A tryptophan on one of the target's helices was the landmark of this site, with acidic residues and small aliphatic side chains nearby. The target was a STAS domain protein from Planctomycetota, possibly one domain of a longer chain, and the binder was a nanobody. All structures and outcomes were computed, not measured: a change in binding means only that a prediction rated the variant's interface differently.

Target sequence: MVTTTTQGAVAVLAVDAPLNAESSDALRSAVEALPRIGRPQLVIDLSGVPLIDSAGCEALLDVRDSVCDIGGACCLAGVAPLCRDILWAAGLDEGFDVFQGTKEAVASYAR

Starting nanobody: DVQLQESGGGSVQAGGSLTLSCTASGLDFGLYIMGWYRQAPGKERELIATILPDGKPRYKDSVQGRFIITRDNTGDNTKSTVTLQMNRLKPEDTAVYYCNTRNQRTGVPTWGQGTRVTVSS

Predicted complex (target, then binder):
Amino acid sequence: MVTTTTQGAVAVLAVDAPLNAESSDALRSAVEALPRIGRPQLVIDLSGVPLIDSAGCEALLDVRDSVCDIGGACCLAGVAPLCRDILWAAGLDEGFDVFQGTKEAVASYAR
Amino acid sequence: DVQLQESGGGSVQAGGSLTLSCTASGLDFGLYIMGWYRQAPGKERELIATILPDGKPRYKDSVQGRFIITRDNTGDNTKSTVTLQMNRLKPEDTAVYYCNTRNQRTGVPTWGQGTRVTVSS
Repeated sequence: MVTTTTQGAVAVLAVDAPLNAESSDALRSAVEALPRIGRPQLVIDLSGVPLIDSAGCEALLDVRDSVCDIGGACCLAGVAPLCRDILWAAGLDEGFDVFQGTKEAVASYAR
Repeated sequence: DVQLQESGGGSVQAGGSLTLSCTASGLDFGLYIMGWYRQAPGKERELIATILPDGKPRYKDSVQGRFIITRDNTGDNTKSTVTLQMNRLKPEDTAVYYCNTRNQRTGVPTWGQGTRVTVSS
């Protein structure tokens, strides 16, 4: 489902299910549960996500907006080709930095 | 469960126009995203245009301004027709064109059989 880990100051939220209405609620809850110490640096790991529907797209935008509103940053990692095409079609590709994997995404927050 | 039929391919001189059609059937609800892909000889299949259920289109730069994707959502919700109007065709547009949609429950893509477009210089 949604698993939270931390790599340094960076929170990594891994989704291991289709990103739909149910898993989107879990993702939003995981973001809300993050410690409010400074400005959040967030990676959403989509490597376990075979499909993103319209609710999933809305959730990604909601999470980005909520994190950015408090001065943080949010990026995506591990987007499979099918999901990449979905994000492109829905216009989300221009709203996120996307990395091949979580290692690269976490590194992006260093300098 | 979803069946896709493409039509409208053929040969045309450079500068000409063609209209491709794709009929999706076997649906018990509207499709999420429908798209056109193409595969030129010796190249990988490339997404070139998509259309959302609300009719909002998006195009790759290589076809922007020349191709128009539209979606007919009128009538029976178990069928949907998507067209690709291709204008000012170039020899570089020569490819097999594929229609595609996604199963909204599983994410599994469904492909049509392809329709060949040949553009002569």

Numbering runs sequentially along each chain, without an antibody scheme. At the start, the binder's Leu47, Thr50, Arg58 and Lys60 surrounded that tryptophan, Trp88. Arg58 also hydrogen-bonded to its backbone and formed salt bridges with the target's Asp93 and Glu94. The binder's Tyr37 hydrogen-bonded to Asp85, Ile33 rested on Ala89, and Arg102 lay against Leu82. Each variant was made from, and compared with, the best design so far, called the working design. All mutations were in the binder.

## Variant 1: Arg102Tyr + Arg105Tyr

Arg102Tyr + Arg105Tyr, both in CDR3, scored above the starting nanobody and became the working design. Arg102 had packed against the target's Leu82, whereas the tyrosine covered both Leu82 and Ile86. An aromatic ring plausibly suited these aliphatic side chains better than a charged one did. Position 105 made no stable contact before or after, so the contacts pointed to Tyr102, although it was not tested alone.

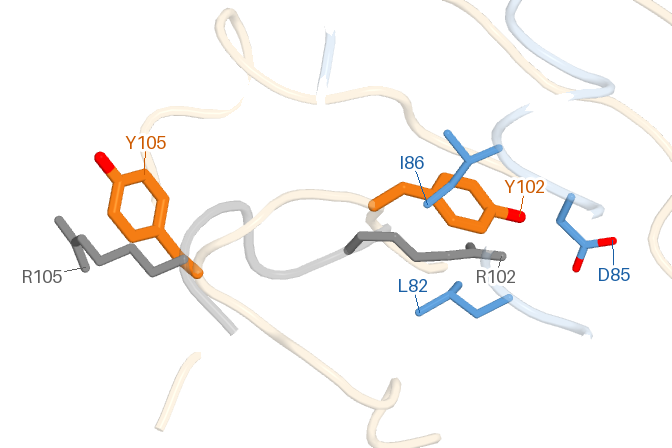
Arg102Tyr + Arg105Tyr near the target's Leu82, Asp85 and Ile86, with old side chains in gray, new ones in orange and target residues in blue. The close-ups each come from a single predicted structure, whose polar contacts are dashed; some don't hold up in repeat predictions, and the text doesn't count them.

## Variant 2: Leu52Ile + Gly107Ser

Leu52Ile + Gly107Ser scored below the working design. In CDR2, isoleucine grazed the target's Ala89 and Ala90 just as leucine had. In CDR3, serine kept glycine's faint contacts with the target's Leu51 and Leu82 and added one with Pro50. These small differences did not explain the loss, though replacing glycine may have restricted the loop's shape.

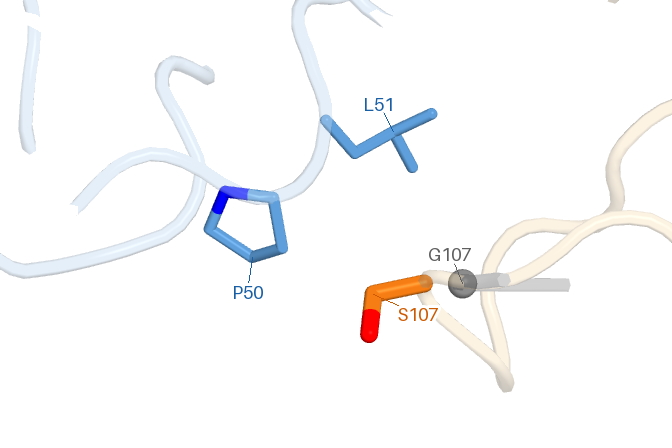
Gly107Ser beside the target's Pro50 and Leu51.

## Variant 3: Gly30Arg + Gln104Met

Gly30Arg + Gln104Met scored about level with the working design and was not kept. Position 30, in CDR1, had no lasting contact either way. Gln104 had only brushed the target's Asp53, while Met104 hydrogen-bonded to Ser54 through its backbone, which requires no particular side chain. The binder's Tyr102 gained a hydrogen bond to the backbone of the target's Ile52 but came off Leu82, so gains and losses may have cancelled.

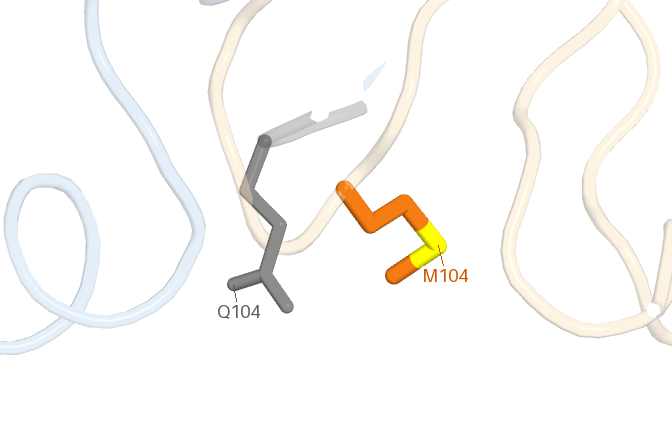
Gln104Met, with the old binder laid onto the new pose and no target residue close enough to be drawn.

## Variant 4: Leu52His + Gln104Met

With Leu52His + Gln104Met, the score was again essentially unchanged, and the working design stayed. Histidine replaced leucine's light touch on the target's Ala89 and Ala90 with a hydrogen bond to the Ala89 backbone. Met104 repeated its backbone bonds to Ser54. Extra hydrogen bonds brought no net benefit, perhaps because they only replaced bonds to water.

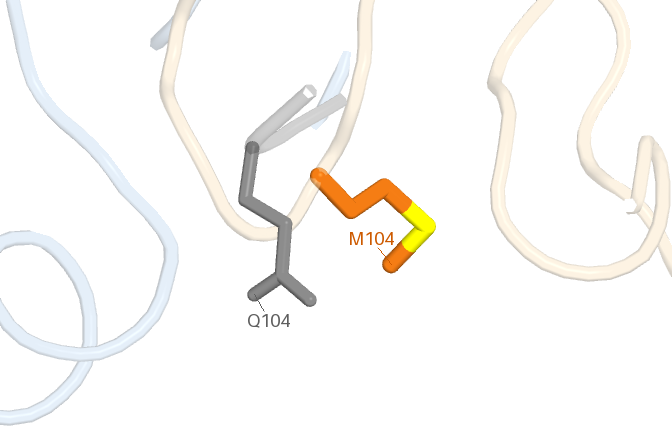
Gln104Met, with the old binder overlaid on the new pose and no target residue near enough to show.

## Variant 5: Tyr102Val + Gly107Val

Tyr102Val + Gly107Val fell below the working design. Val102 packed on the target's Asp85 and Ile86 instead of Leu82 and Ile86, and Val107 lost glycine's slight contacts. The pose shifted: the binder's Asn103 and Gln104 settled onto Ile86 and Leu82, respectively, but Tyr37 lost its hydrogen bond to Asp85 and Pro109 left Leu82. Removing the ring, stiffening the loop, or both could have unseated CDR3.

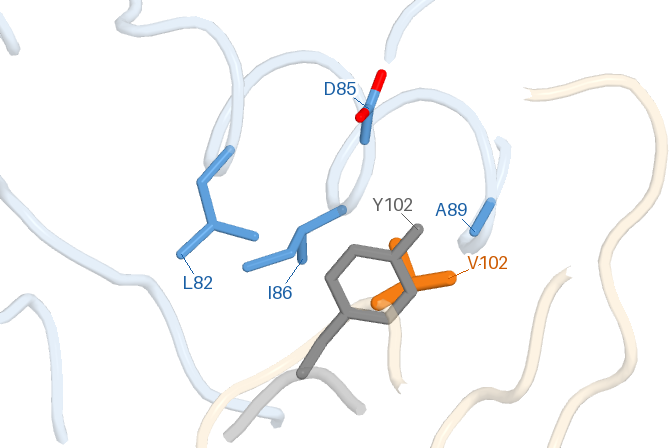
Tyr102Val with the target's Leu82, Asp85, Ile86 and Ala89.

## Variant 6: Leu52Phe + Tyr102Asn

Leu52Phe + Tyr102Asn scored far below the working design. No reliable pose emerged, so new contacts could not be read. A small polar asparagine was probably a poor substitute for the ring over the target's Leu82 and Ile86, but phenylalanine's bulk near Ala89 and Ala90 may also have mattered.

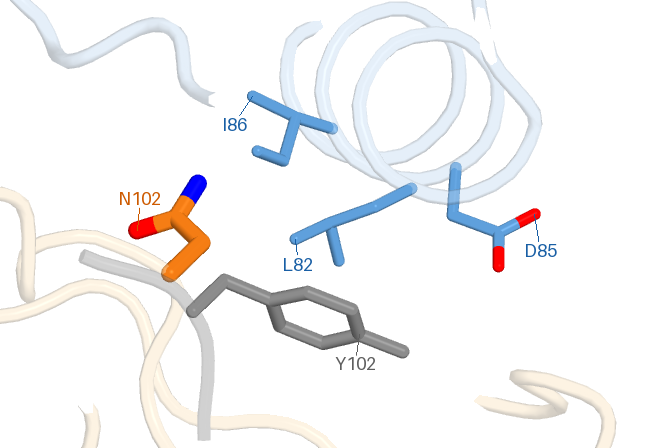
Tyr102Asn with the target's Leu82, Asp85 and Ile86.

## Variant 7: Leu52Ala + Tyr102Phe

Leu52Ala + Tyr102Phe roughly matched the working design's score and was not adopted. Ala52 gave up leucine's marginal contacts, while Phe102 packed on the target's Asp85, Ile86 and Ala89 in place of Leu82 and Ile86. Beside the valine and asparagine results, this suggested that the ring at 102 mattered more than its hydroxyl.

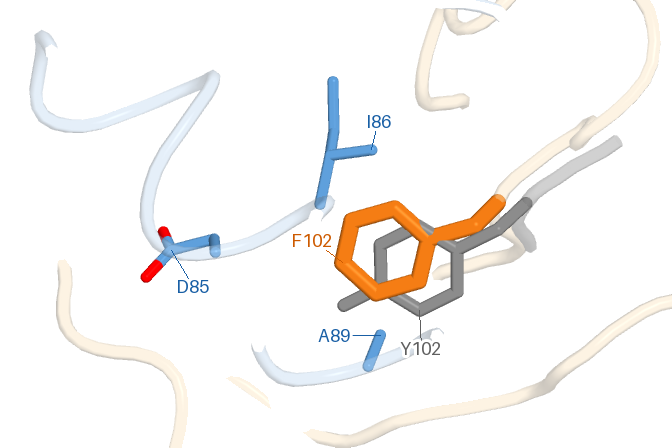
Tyr102Phe near the target's Asp85, Ile86 and Ala89, with the old binder laid onto the new pose.

## Variant 8: Tyr59Glu + Asn103His

The score for Tyr59Glu + Asn103His came in below the working design's. Position 59, in CDR2, skimmed the target's Trp88 before and after, and position 103 had no persistent contact. Elsewhere, the binder's Ile33 lost its packing on Ala89. The effect seemed indirect, possibly because Tyr59 supported the segment bearing Arg58 and Lys60.

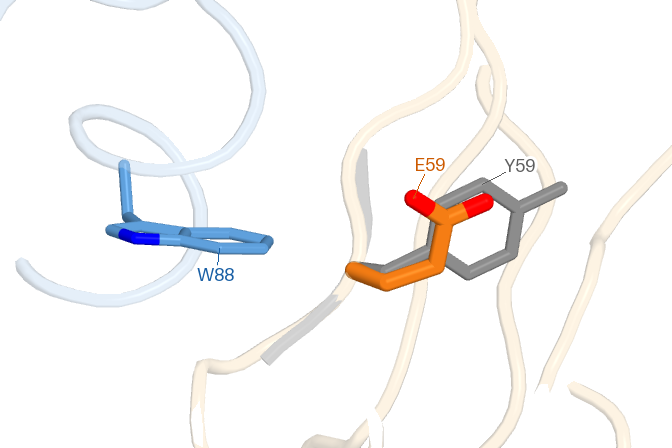
Tyr59Glu beside the target's Trp88.

## Variant 9: Leu52Ala + Tyr59Asp

Leu52Ala + Tyr59Asp dropped far below the working design, and the prediction could not place it with confidence. Both original residues had touched the target only lightly. Since Ala52 had been tolerated alongside Phe102, suspicion fell on Asp59, which removed a ring and added negative charge near an already acidic site.

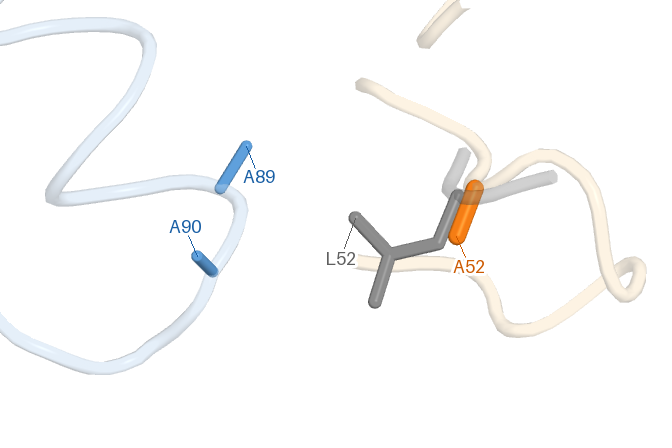
Leu52Ala near the target's Ala89 and Ala90, with the variant laid onto the earlier design's pose.

## Variant 10: Thr50Met + Pro109Leu

Thr50Met + Pro109Leu scored below the working design. In CDR2, methionine kept threonine's packing on the target's Trp88 and Ala89 and also reached Asp85. In CDR3, leucine lay on Leu82 as proline had. The binder's Ile33, however, came away from Ala89, so the longer methionine may have crowded a spot that was already well filled.

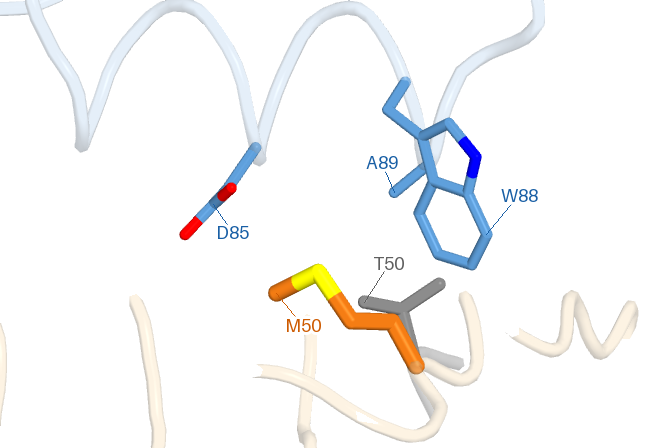
Thr50Met with the target's Asp85, Trp88 and Ala89.

## Variant 11: Ile33Leu + Tyr59Arg

Ile33Leu + Tyr59Arg also scored below the working design. In CDR1, Leu33 packed on the target's Asp85 and Ile86 rather than Ala89, while Arg59 only grazed Trp88, like tyrosine. Packing was lost between the binder's Leu47 and Asp85, Tyr102 and Ile86, and Pro109 and Leu82. Isoleucine's shape may have mattered. Position 59 had now fared poorly with either charge, which implicated the missing tyrosine more than electrostatics.

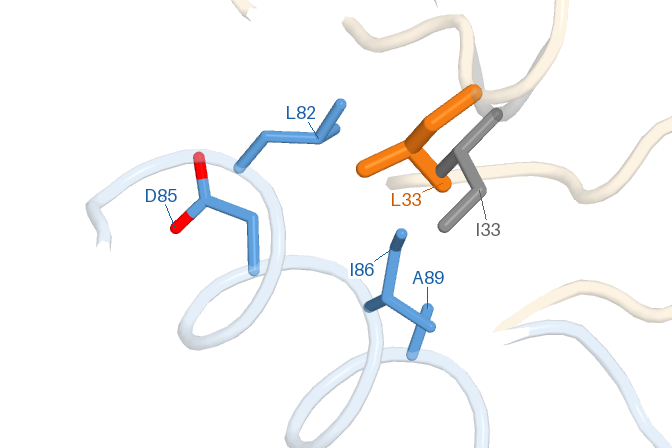
Ile33Leu among the target's Leu82, Asp85, Ile86 and Ala89, with the old binder laid onto the new pose.

## Variant 12: Leu52Lys + Pro109Asn

Leu52Lys + Pro109Asn scored far above the working design and replaced it. The mutated positions kept their partners: Lys52 brushed the target's Ala89 and Ala90, and Asn109 packed on Leu82. Around them, the binder's framework residue Trp111 came onto Leu82, while Tyr102 left it and hydrogen-bonded to the backbone of the target's Ile52.

Removing proline may have let CDR3 settle differently, although Leu109 had brought no gain alongside Met50. Lysine may also have complemented the site's negative charge, though it formed no salt bridge. Neither mutation could be credited alone.

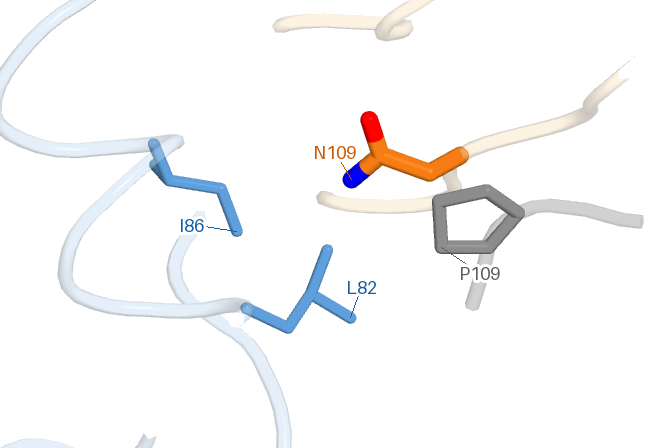
Pro109Asn near the target's Leu82 and Ile86, with the old binder laid onto the new pose.

## Variant 13: Thr106Ala + Gly107Ala

Thr106Ala + Gly107Ala landed far below the new working design. These CDR3 residues had lain lightly along the target's Leu51–Asp53 loop, with Gly107 also near Ile86. Ala106 now brushed Leu51, Ile52 and Ile86, and Ala107 only Leu82 and Ile86. The binder's Tyr102 and Tyr105 gained packing on Ala89 and Ser54, respectively, but the Tyr102 hydrogen bond and the Trp111 contact vanished. The turn apparently needed its original residues to hold that arrangement.

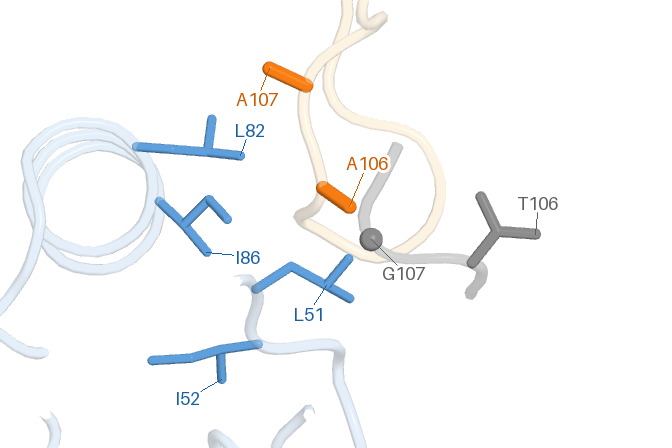
Thr106Ala + Gly107Ala near the target's Leu51, Ile52, Leu82 and Ile86, with the old binder laid onto the new pose.

## Variant 14: Arg58Met + Thr106Val

Arg58Met + Thr106Val scored far below the working design and yielded no trustworthy pose. Methionine could in principle pack on the target's Trp88, but could not replace arginine's hydrogen bond to its backbone or the salt bridges with Asp93 and Glu94. That was a likely cause, though valine also removed the hydroxyl of Thr106 in the CDR3 turn.

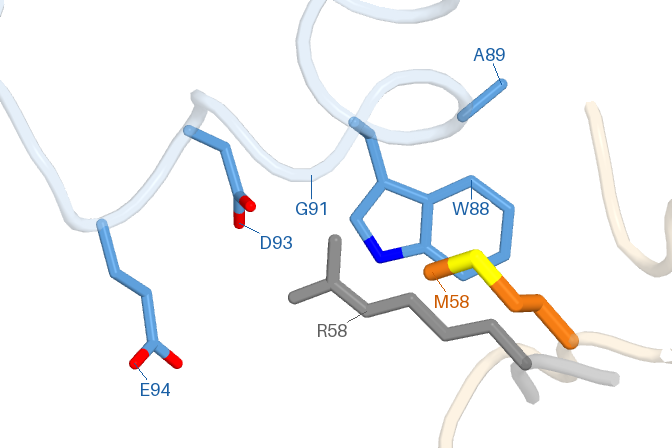
Arg58Met with the target's Trp88, Ala89, Gly91, Asp93 and Glu94.

## Variant 15: Ile33Tyr + Gly107Arg

Ile33Tyr + Gly107Arg likewise scored far below the working design, with its placement left uncertain. Ile33 had fitted against the target's small Ala89, and Gly107 had bordered the Leu51–Asp53 loop. Either enlargement could have obstructed the approach.

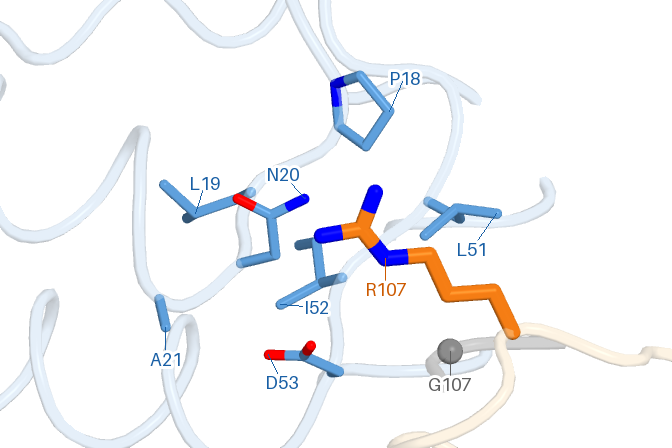
Gly107Arg near the target's Pro18–Ala21 and Leu51–Asp53, with the variant laid onto the earlier design's pose.

## Variant 16: Tyr59Gly + Thr106Asp

For Tyr59Gly + Thr106Asp, the score sank far below the working design's. Gly59 still skimmed the target's Trp88, but Asp106 lost threonine's light contacts with Leu51 and Asp53. The binder's Asn109 and Trp111 both left Leu82. Repulsion from Asp53 was possible, though neutral replacements at 106 had also accompanied large losses, and glycine may have loosened CDR2.

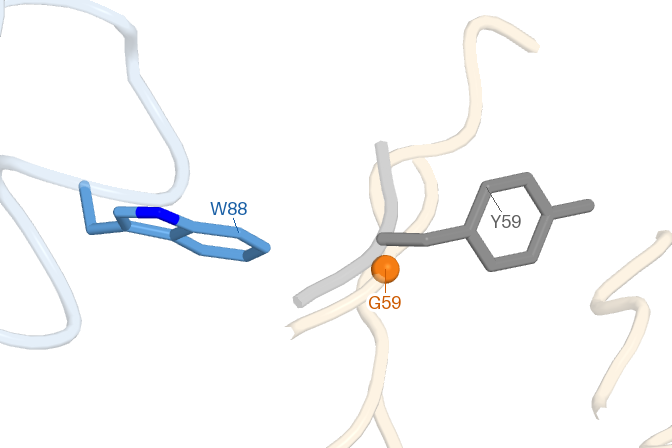
Tyr59Gly beside the target's Trp88.

## Variant 17: Thr106Ser + Gly107Leu

Thr106Ser + Gly107Leu came out far below the working design. Ser106 kept only a touch on the target's Leu51, and Leu107 touched Leu82 in place of glycine's neighbors. The binder lost the hydrogen bond from Tyr102 to Ile52, a backbone bond from Gln104 to Ser54, and Asn109's packing on Leu82. Keeping a hydroxyl at 106 was not enough here, consistent with a turn that depended on glycine's small size and flexibility.

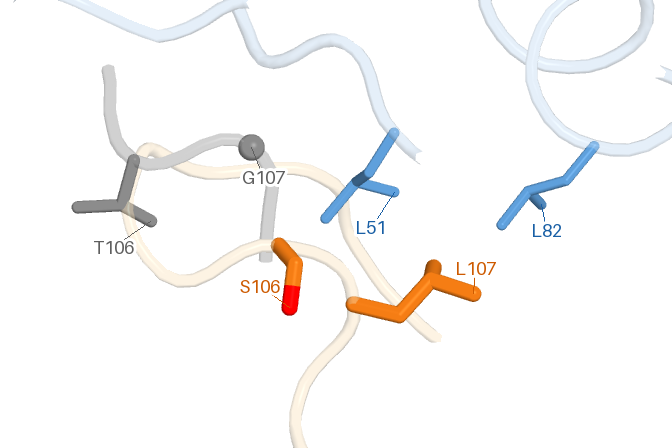
Thr106Ser + Gly107Leu near the target's Leu51 and Leu82, with the old binder laid onto the new pose.

## Variant 18: Tyr32Asp + Tyr105Arg

Tyr32Asp + Tyr105Arg scored above the working design and was carried forward. Position 32, in CDR1, made no stable contact either way, and Arg105 brushed the target's Asp53 and Ser54 as tyrosine had. The contacts did not explain the gain, although attraction to Asp53 was conceivable. The return to arginine suggested that Tyr105 had not driven the first variant's improvement.

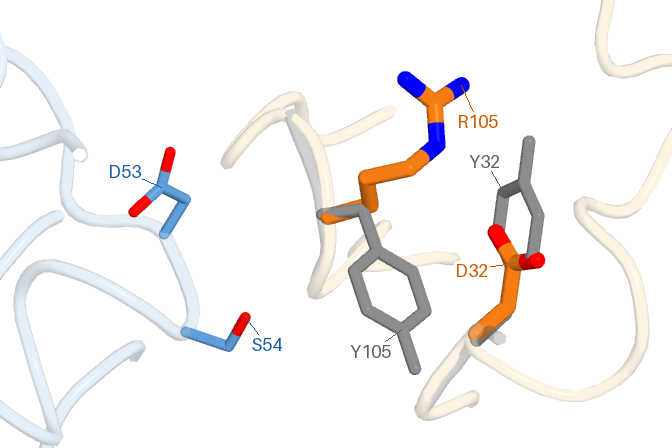
Tyr32Asp + Tyr105Arg, with the target's Asp53 and Ser54.

## The resulting design

Variant 18 was the best overall. It carried Tyr32Asp + Leu52Lys + Arg102Tyr + Pro109Asn relative to the starting nanobody and scored far above it, with a confidently predicted interface.

Final sequence: DVQLQESGGGSVQAGGSLTLSCTASGLDFGLDIMGWYRQAPGKERELIATIKPDGKPRYKDSVQGRFIITRDNTGDNTKSTVTLQMNRLKPEDTAVYYCNTYNQRTGVNTWGQGTRVTVSS

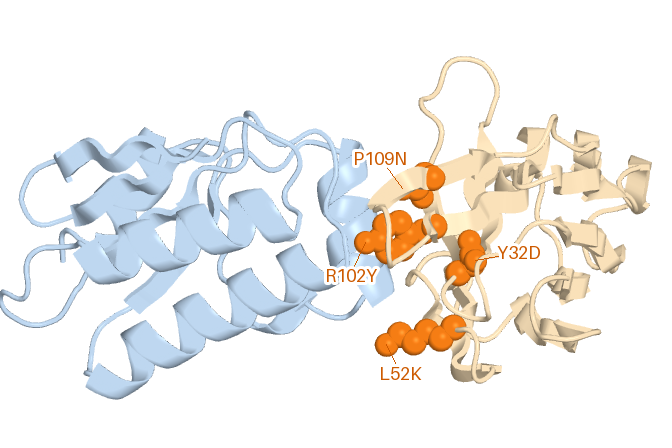
The whole final complex, with the target in pale blue, the binder in pale orange and side chains that differ from the start as orange spheres.

## What the predictions favored

The predictions favored keeping the target's Trp88 enclosed by the binder's Leu47, Thr50, Arg58 and Lys60, with arginine at 58 to engage Asp93 and Glu94 as well. Asp85 was served by Tyr37's hydrogen bond, and Ala89 by the compact, branched Ile33 and Thr50.

On the CDR3 side, they favored an aromatic ring at 102 over the target's Ile86, with Asn109 and Trp111 against Leu82. Tyr102 and the backbone of Gln104 supplied hydrogen bonds to the target's Ile52 and Ser54. Binder position 52 accepted varied side chains, with lysine paired with Asn109 scoring best.

The changes to avoid were removing the charge at 58, putting a small residue at 102, reshaping Ile33 or Thr50, and replacing Tyr59, Thr106 or Gly107. Those last three touched the target only lightly, yet every variant that altered one scored lower. Because mutations always came in pairs, these preferences remained inferences about predicted binding.